# Designing a minibinder for a (2Fe-2S) ferredoxin domain-containing protein from Bdellovibrionales

Target sequence: MKKEENPWSKGIVLVCTKCHKSISSKSLHEEGNAGENLKTFLKKSFKESGDLSKIRIVTSSCLDVCIDELQALSYASVDGKTETFTVHPEADREELMQMLRQKIKG

Starting binder: DDDEEEELEDARQFHRDFRGFIKKMRENNGSDPKQRRQLRKIIEAGRDEYEKLRKKFPEDLPPW

Predicted complex (target, then binder):
């Protein structure tokens, strides 16, 4: 074990709060900002699986990816690599979780 | 109540550890302008997240 300044061993997820403007209310069941709600879901899910020592979830300003009806996220690894992707903020939650879990495995 | 105590402890851990995370990313970050913009967004996002928590627990959390 290294003496750590940061227990996050893998990375951070940024969830855009501005994408909500491009997402139809017809495709959303939850009230509030879709990005904020997705962040809450992801944080709760990783907390339940004990992964908050590996990955943290925060909201962010625009990630420069604008696709109608989709929520942008970015994953930034501690190594400096970043990936940006889009999902539906409610329908794709399980697929998103599976992808993120793979990223923090190795 | 239990959620609030847990959230406060999480905020303290976040505050202690975020600077270390940014330091590691800077050490690994090249001179690429896209990487610098991304790092700036991460710093801003982390500060904004912490300030939301400070507004909720103003007497329990130190300034950024």
């Amino acid at each position: 074990m290294k003496k750590e300044e940061n227990p996050w061993s893998k990375g951070i997820v940024l969830v855009c709060t501005k994408c909500h403007k491009s997402i139809s209310s017809k495709s959303l069941h939850e009230e509030g900002n879709a990005g904020e709600n997705l962040k809450t879901f992801l944080k709760k899910s990783f907390k339940e699986s004990g992964d908050l020592s590996k990955i943290r979830i925060v909201t962010s300003s625009c990630l420069d990816v604008c696709i109608d009806e989709l929520q942008a996220l970015s994953y930034a690894s501690v190594d400096g690599k970043t990936e940006t992707f889009t999902v539906h903020p409610e329908a794709d939650r399980e697929e998103l979780m599976q992808m993120l879990r793979q990223k923090i495995k190795g | 109540d239990d959620d609030e105590e847990e959230e406060l402890e999480d905020a303290r851990q976040f505050h202690r550890d975020f600077r270390g995370f940014i330091k590691k990313m800077r050490e690994n970050n090249g001179s690429d302008p896209k990487q610098r913009r991304q790092l700036r967004k991460i710093i801003e996002a982390g500060r904004d997240e912490y300030e939301k928590l400070r507004k909720k627990f103003p007497e329990d959390l130190p300034p950024w």

All structures and changes in binding described here are predicted, not measured.

## F18T and F21A

Problem: Would you expect F18T and F21A to loosen this binder's hold on the target?

Solution: Yes, the predicted hold loosens greatly. Both rings, on the binder's first helix, originally lie against target W8, and F21 also meets target G11, I12 and V78. The variant cannot be placed reliably, perhaps because the small replacements leave this hydrophobic patch uncovered.

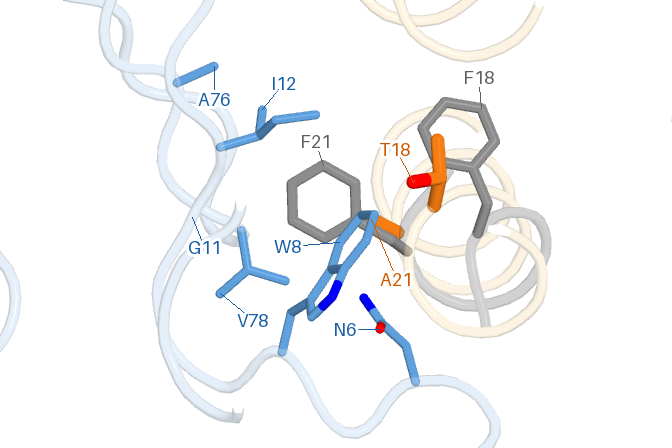
F21A and F18T, overlaid on the earlier pose near target W8, I12 and V78, with old side chains gray, new ones orange and target residues blue. These views use one predicted model apiece and draw its polar contacts as dashes; the discussion ignores those that don't recur across predictions.

## D17Q, K23R and K24R

Problem: Are D17Q, K23R and K24R likely to reinforce the interaction?

Solution: No, it is likely left much as is. Binder Q17 stays against target P7 and adds hydrogen bonds to the backbone of target E5 and N6, with no evident benefit. Binder position 23 still has no lasting contact, and position 24 still touches target V78. The starting design stays.

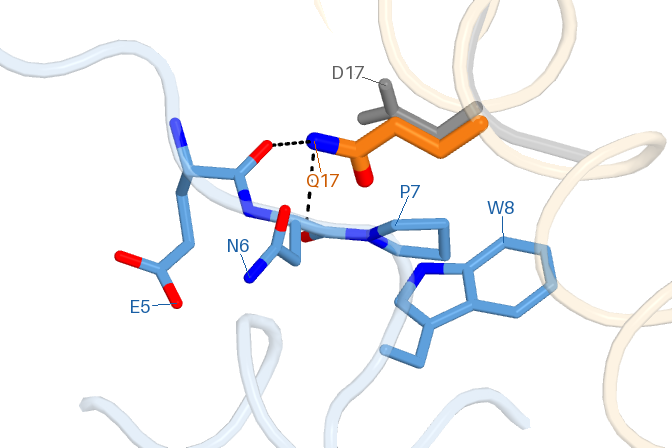
D17Q beside target E5, N6, P7 and W8.

## D17Q, N29V and K41R

Problem: Claim: the D17Q, N29V, K41R variant and the starting design bind about equally. True or false?

Solution: False; the variant is predicted to bind better, and all three edits carry forward. Binder Q17 now hydrogen-bonds to target R56 and the backbone of target L52 and S53, while V29 gains contact with target G80. On the second helix, R41 trades lysine's bond to the target C62 backbone for a salt bridge with target D64 and contact with L14 and L63. Since D17Q also appears in the previous candidate, it may depend on its companions.

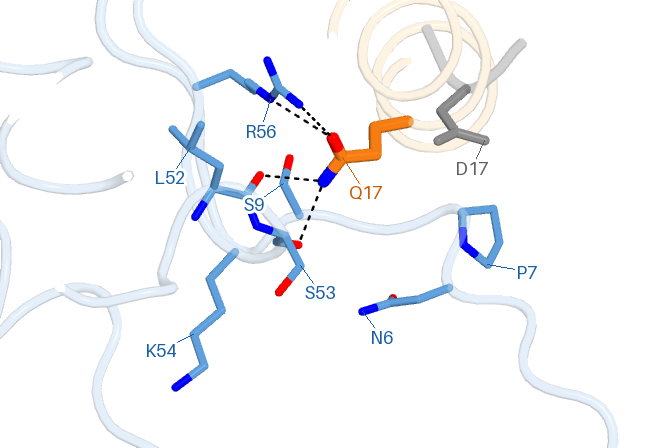
D17Q beside target L52, S53 and R56.

## K24R and E49D

Problem: Should we expect K24R and E49D to loosen the hold?

Solution: Yes, it loosens in the model. Binder R24 keeps target V78 but loses W8. On the second helix, D49 retains glutamate's contacts with target K39 and V58 and adds a salt bridge to R56. However, binder Q17 loses its bonds to the target backbone, which may outweigh that gain.

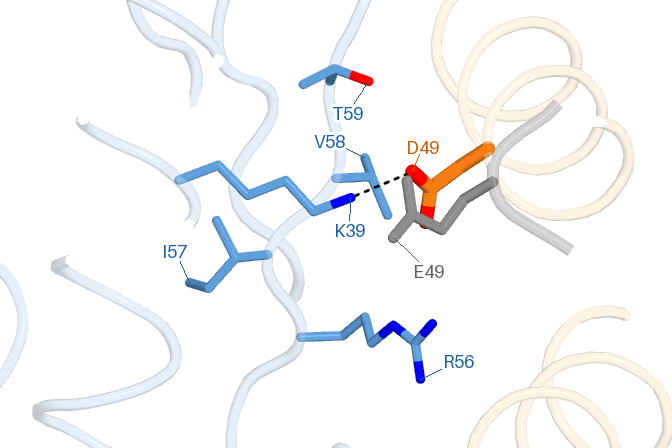
E49D beside target K39, R56 and V58.

## Q13N and Q35M

Problem: Is the interaction likely to be reinforced by Q13N and Q35M?

Solution: No, it is likely undermined. Binder Q13 hydrogen-bonds to target R56, which the shorter asparagine apparently cannot reach. Binder position 35 only grazes the target around G80, before and after. Binder Q17 again loses its bonds to the target backbone.

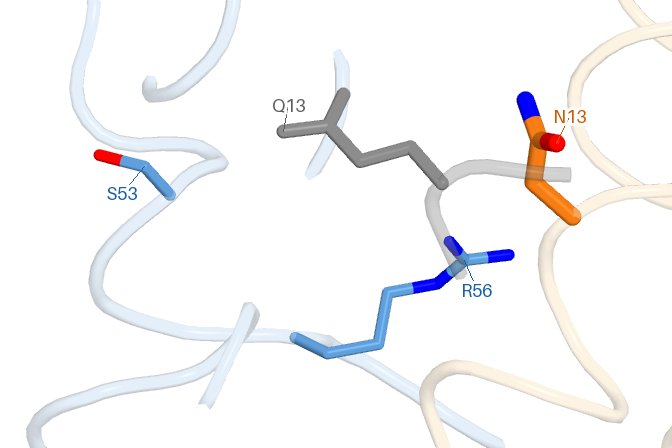
Q13N near target S53 and R56.

## F18M and D48Q

Problem: Claim: the F18M, D48Q variant and the best design so far bind about equally. True or false?

Solution: False; computed binding improves, and both edits are kept. Binder M18 touches target I12 as the ring did, position 48 has no stable contact either way, and binder Q17 settles against target R56. Flexible methionine may fit more easily, but the contacts do little to explain the gain.

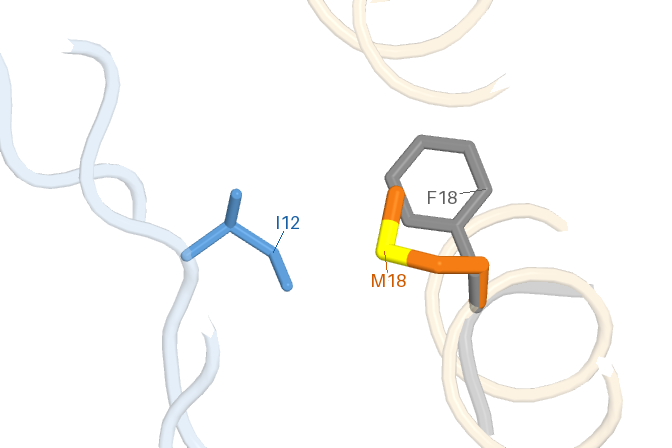
F18M beside target I12.

## E6L, F21T and R41L

Problem: Would you expect E6L, F21T and R41L to weaken the binder's grip?

Solution: Yes, the predicted grip weakens. Leucine carries no charge, so the salt bridges from binder E6 to target K47 and from binder R41 to target D64 disappear. Binder T21 hydrogen-bonds to the target S9 backbone and keeps I12 and V78, but gives up G11, A76 and S77. Any of these losses could contribute.

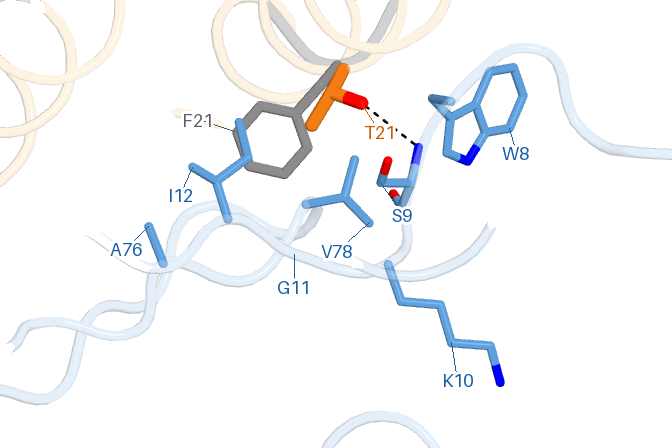
F21T beside target S9, I12 and V78.

## D10K, Q13V and V29T

Problem: Are D10K, Q13V and V29T likely to strengthen the interaction?

Solution: No, it is likely much weaker. Binder D10, on the first helix, forms salt bridges with target K43 and R56. Lysine loses both and is probably repelled by this positive patch. Binder V13 drops glutamine's faint contacts, while T29 skims target G80 as valine did.

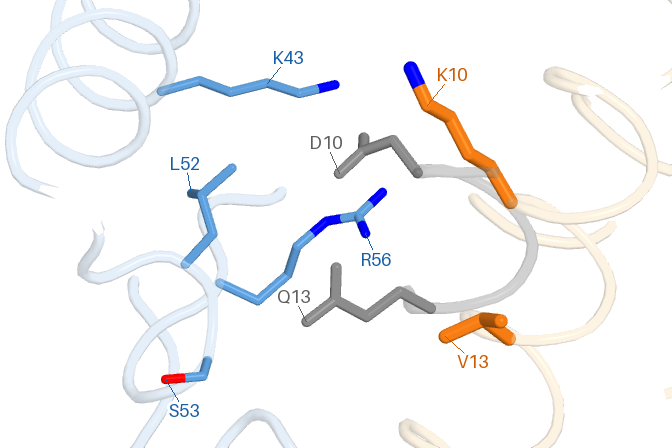
D10K and Q13V near target K43, L52, S53 and R56.

## F14V and K24R

Problem: Claim: the F14V, K24R variant binds about as well as the best design so far. True or false?

Solution: False; it is predicted to bind far worse. Binder F14 rests on the target strand bearing R56 and V58, whereas valine only brushes R56. Neighbouring binder Q17 also loses contacts. Binder R24 preserves lysine's contacts with target W8 and V78, making the missing ring the likelier cause.

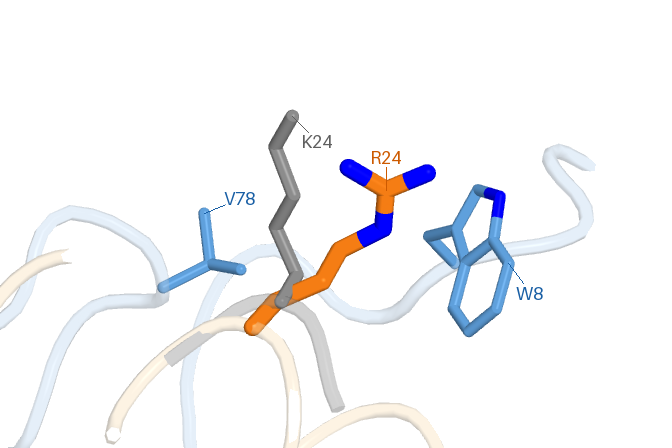
K24R beside target W8 and V78.

## D10N and Q38E

Problem: Would you expect D10N and Q38E to loosen the hold?

Solution: Yes, the modelled hold loosens sharply. Asparagine resembles aspartate in shape but is neutral, and binder N10 forms neither salt bridge to target K43 and R56. On the second helix, E38 touches target T82 as glutamine did. This suggests that position 10 needs its charge.

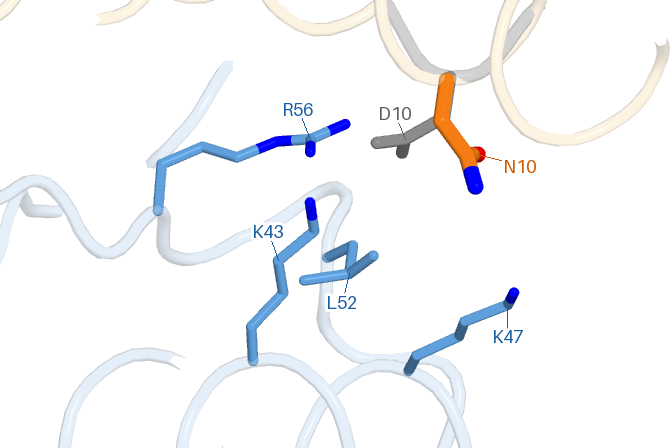
D10N near target K43 and R56.

## Q17L and E49Q

Problem: Is the interaction likely to be reinforced by Q17L and E49Q?

Solution: No, it is likely severely undermined, and no dependable bound structure emerges. A leucine side chain cannot make binder Q17's hydrogen bonds to target L52, S53 and R56. Glutamine lacks the charge that pairs binder E49 with target K39. Either loss could be responsible.

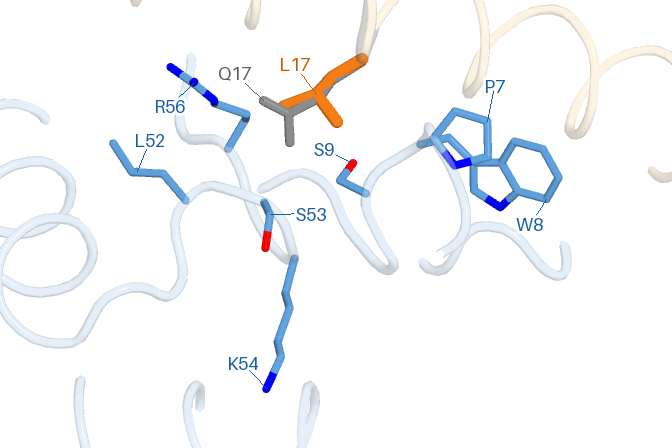
Q17L overlaid on the earlier pose, near target L52, S53 and R56.

## K24D, M25F and Q38E

Problem: Claim: the K24D, M25F, Q38E variant and the best design so far bind about equally. True or false?

Solution: True, about equally by prediction, so the edits are not kept. Binder D24 loses target W8 but keeps V78, while the larger F25 extends from target G80 to S77 and T82. These changes may cancel. Binder E38 still meets target T82, and its tolerance here points toward D10N as the earlier culprit.

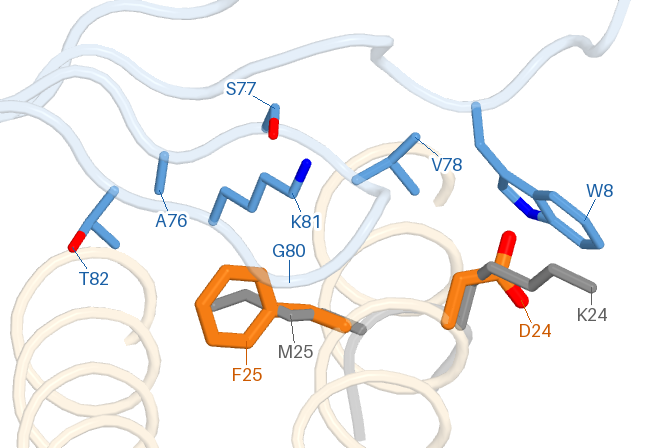
M25F and K24D beside target W8, S77, V78, G80 and T82.

## D10W, F14W and E49W

Problem: Should we expect D10W, F14W and E49W to loosen the hold?

Solution: Yes, the predicted hold is far looser, and the binder's placement becomes uncertain. The edits remove the binder's acidic partners for target K39, K43 and R56. The bulky tryptophans may also crowd the strand around target R56 and V58, where binder F14 sits.

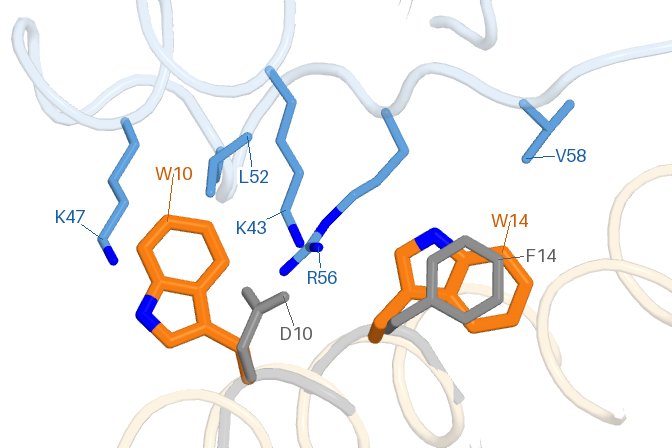
D10W and F14W overlaid on the earlier pose, near target K43, R56 and V58.

## E6F and F21R

Problem: Are E6F and F21R likely to reinforce the interaction?

Solution: No, it is likely greatly undermined. Binder F6 touches target K47 but cannot form a salt bridge. Binder R21 hydrogen-bonds to the backbone of target G11, S53 and K54, yet brings a positive charge close to target R56, and binder Q17 loses its backbone bonds. Repulsion and lost pairings plausibly outweigh the new bonds.

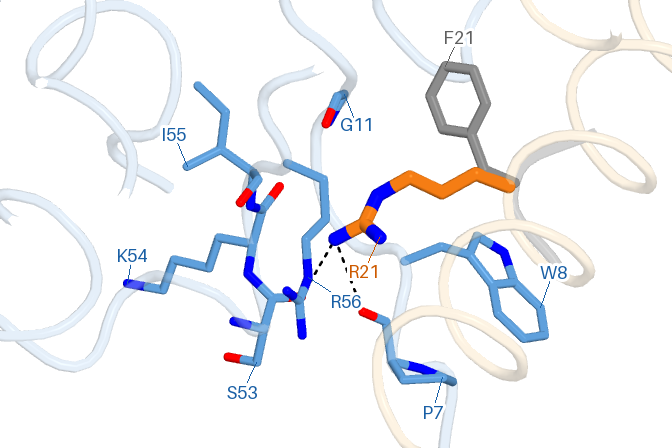
F21R beside target G11, S53, K54 and R56.

## F14G, K24R and Q35N

Problem: Claim: the F14G, K24R, Q35N variant binds about as well as the best design so far. True or false?

Solution: False; computed binding is worse. Without its ring, binder position 14 loses target V58 and scarcely reaches R56, while binder R24 keeps lysine's contacts. Binder N35 exchanges a hydrogen bond to the target G80 backbone for bonds to T82. That may partly compensate, since the drop is smaller than for the F14V candidate.

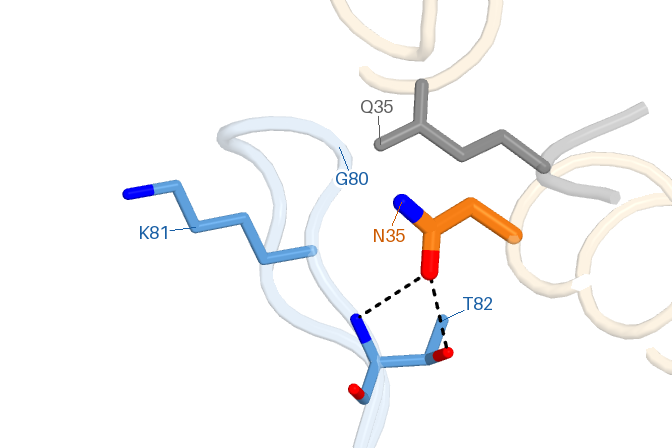
Q35N beside target G80, K81 and T82.

## Q35R and I42V

Problem: Would you expect Q35R and I42V to loosen the hold?

Solution: No, the predicted hold tightens, and both second-helix edits carry forward. Binder R35 gives up the bond to the target G80 backbone and only brushes D79, G80 and K81. The smaller V42 keeps target L14 but loses A76, while binder V29 closes on target G80. The contacts offer no clear explanation.

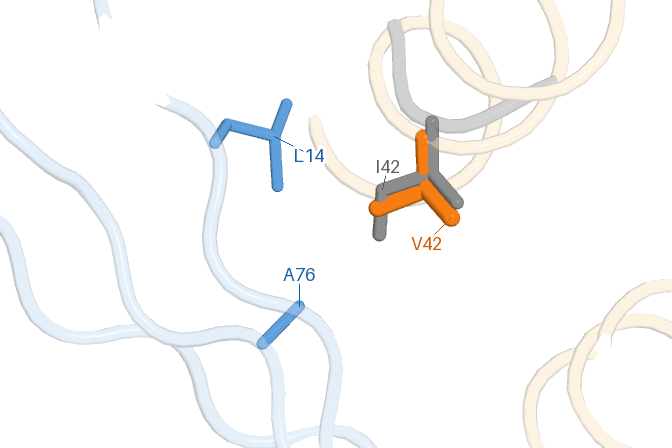
I42V near target L14 and A76.

## D10M and F21Y

Problem: Is the interaction likely to be reinforced by D10M and F21Y?

Solution: No, it is likely far weaker, with no trustworthy model of the complex. Methionine removes the binder's charge facing target K43 and R56. Tyrosine adds a polar hydroxyl to the ring that sits against target I12 and V78. Both may be costly.

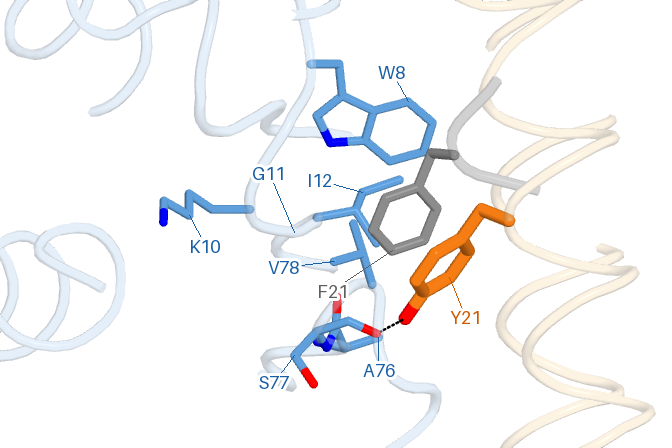
F21Y near target G11, I12, A76 and V78.

## F21Y, V29T and R37Q

Problem: Claim: the F21Y, V29T, R37Q variant and the best design so far bind about equally. True or false?

Solution: False; the variant is predicted to bind worse. Binder Y21 hydrogen-bonds to the target A76 backbone and keeps G11, I12 and V78, but loses S77. Binder T29 eases away from target G80, and Q37 forfeits arginine's salt bridge with target D64. This milder decline suggests that D10M contributes to the previous candidate's larger one.

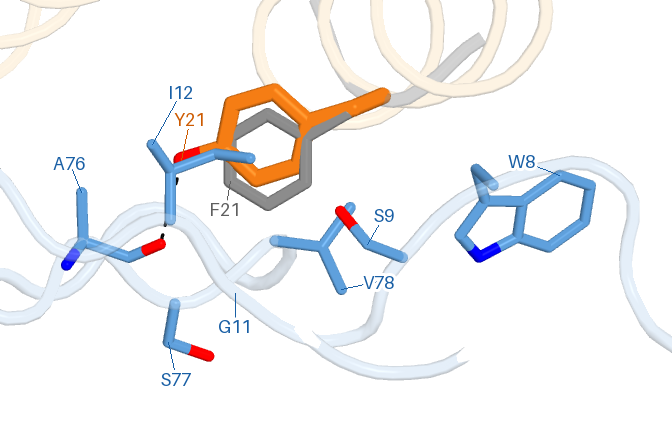
F21Y beside target G11, I12, A76, S77 and V78.

## E6Q and M25I

Problem: Would you expect E6Q and M25I to weaken the binder's grip?

Solution: Yes, the modelled grip weakens greatly. Neutral Q6 loses the binder's salt bridge to target K47. Branched I25 keeps target G80 but lacks methionine's reach to A76, and binder V29 slips from target G80. The two edits' effects cannot be separated.

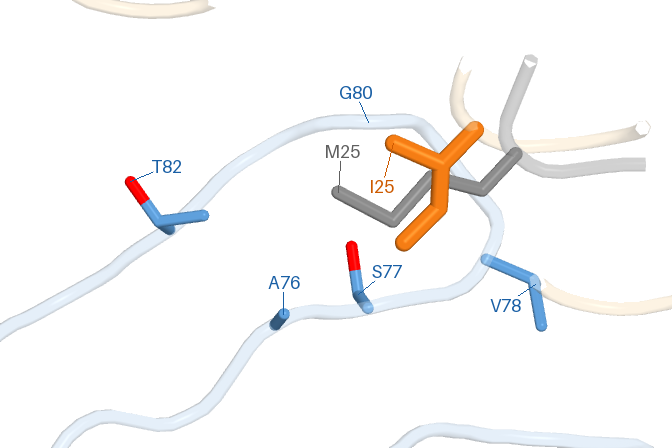
M25I near target A76 and G80.

## What this target wants from a binder

The best design overall carries D17Q, F18M, N29V, Q35R, K41R, I42V and D48Q. It is predicted to bind far better than the starting design, with a confidently modelled interface.

Final binder: DDDEEEELEDARQFHRQMRGFIKKMRENVGSDPKRRRQLRRVIEAGRQEYEKLRKKFPEDLPPW

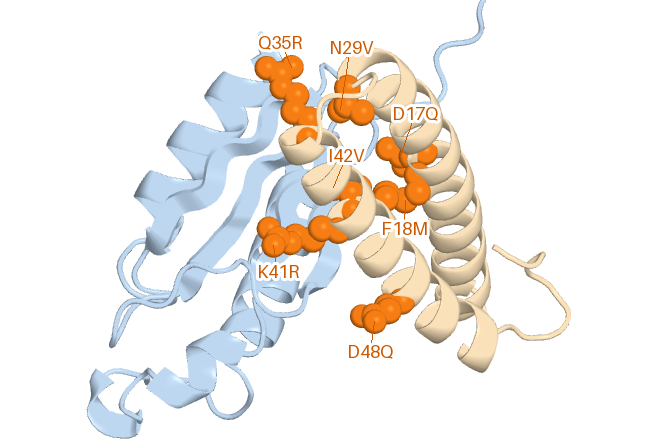
The final complex, with the target pale blue, the binder pale orange and side chains that differ from the start as orange spheres.

The predictions favor acidic binder residues facing the target's positive side chains: E6 for K47, D10 for K43 and R56, and E49 for K39. Every candidate that removes one of these charges fares worse, though always alongside other edits. Binder R37 and R41 supply the opposite charge for target D64.

They also favor phenylalanine at binder position 14, against target R56 and V58, and at position 21, against target G11, I12 and A76 to V78. Moderately sized hydrophobic residues complete the surface: binder M18 on target I12, M25 and V29 near target G80, and V42 on target L14. Glutamine suits binder position 17, where its amide can bond to target R56 and the backbone of L52 and S53.

The predictions argue against shrinking either phenylalanine, putting a polar group at binder position 21, or bringing positive charge near target R56. They also caution against valuing a new bond on its own, since several candidates gain one while disturbing binder Q17 and end up with weaker computed binding.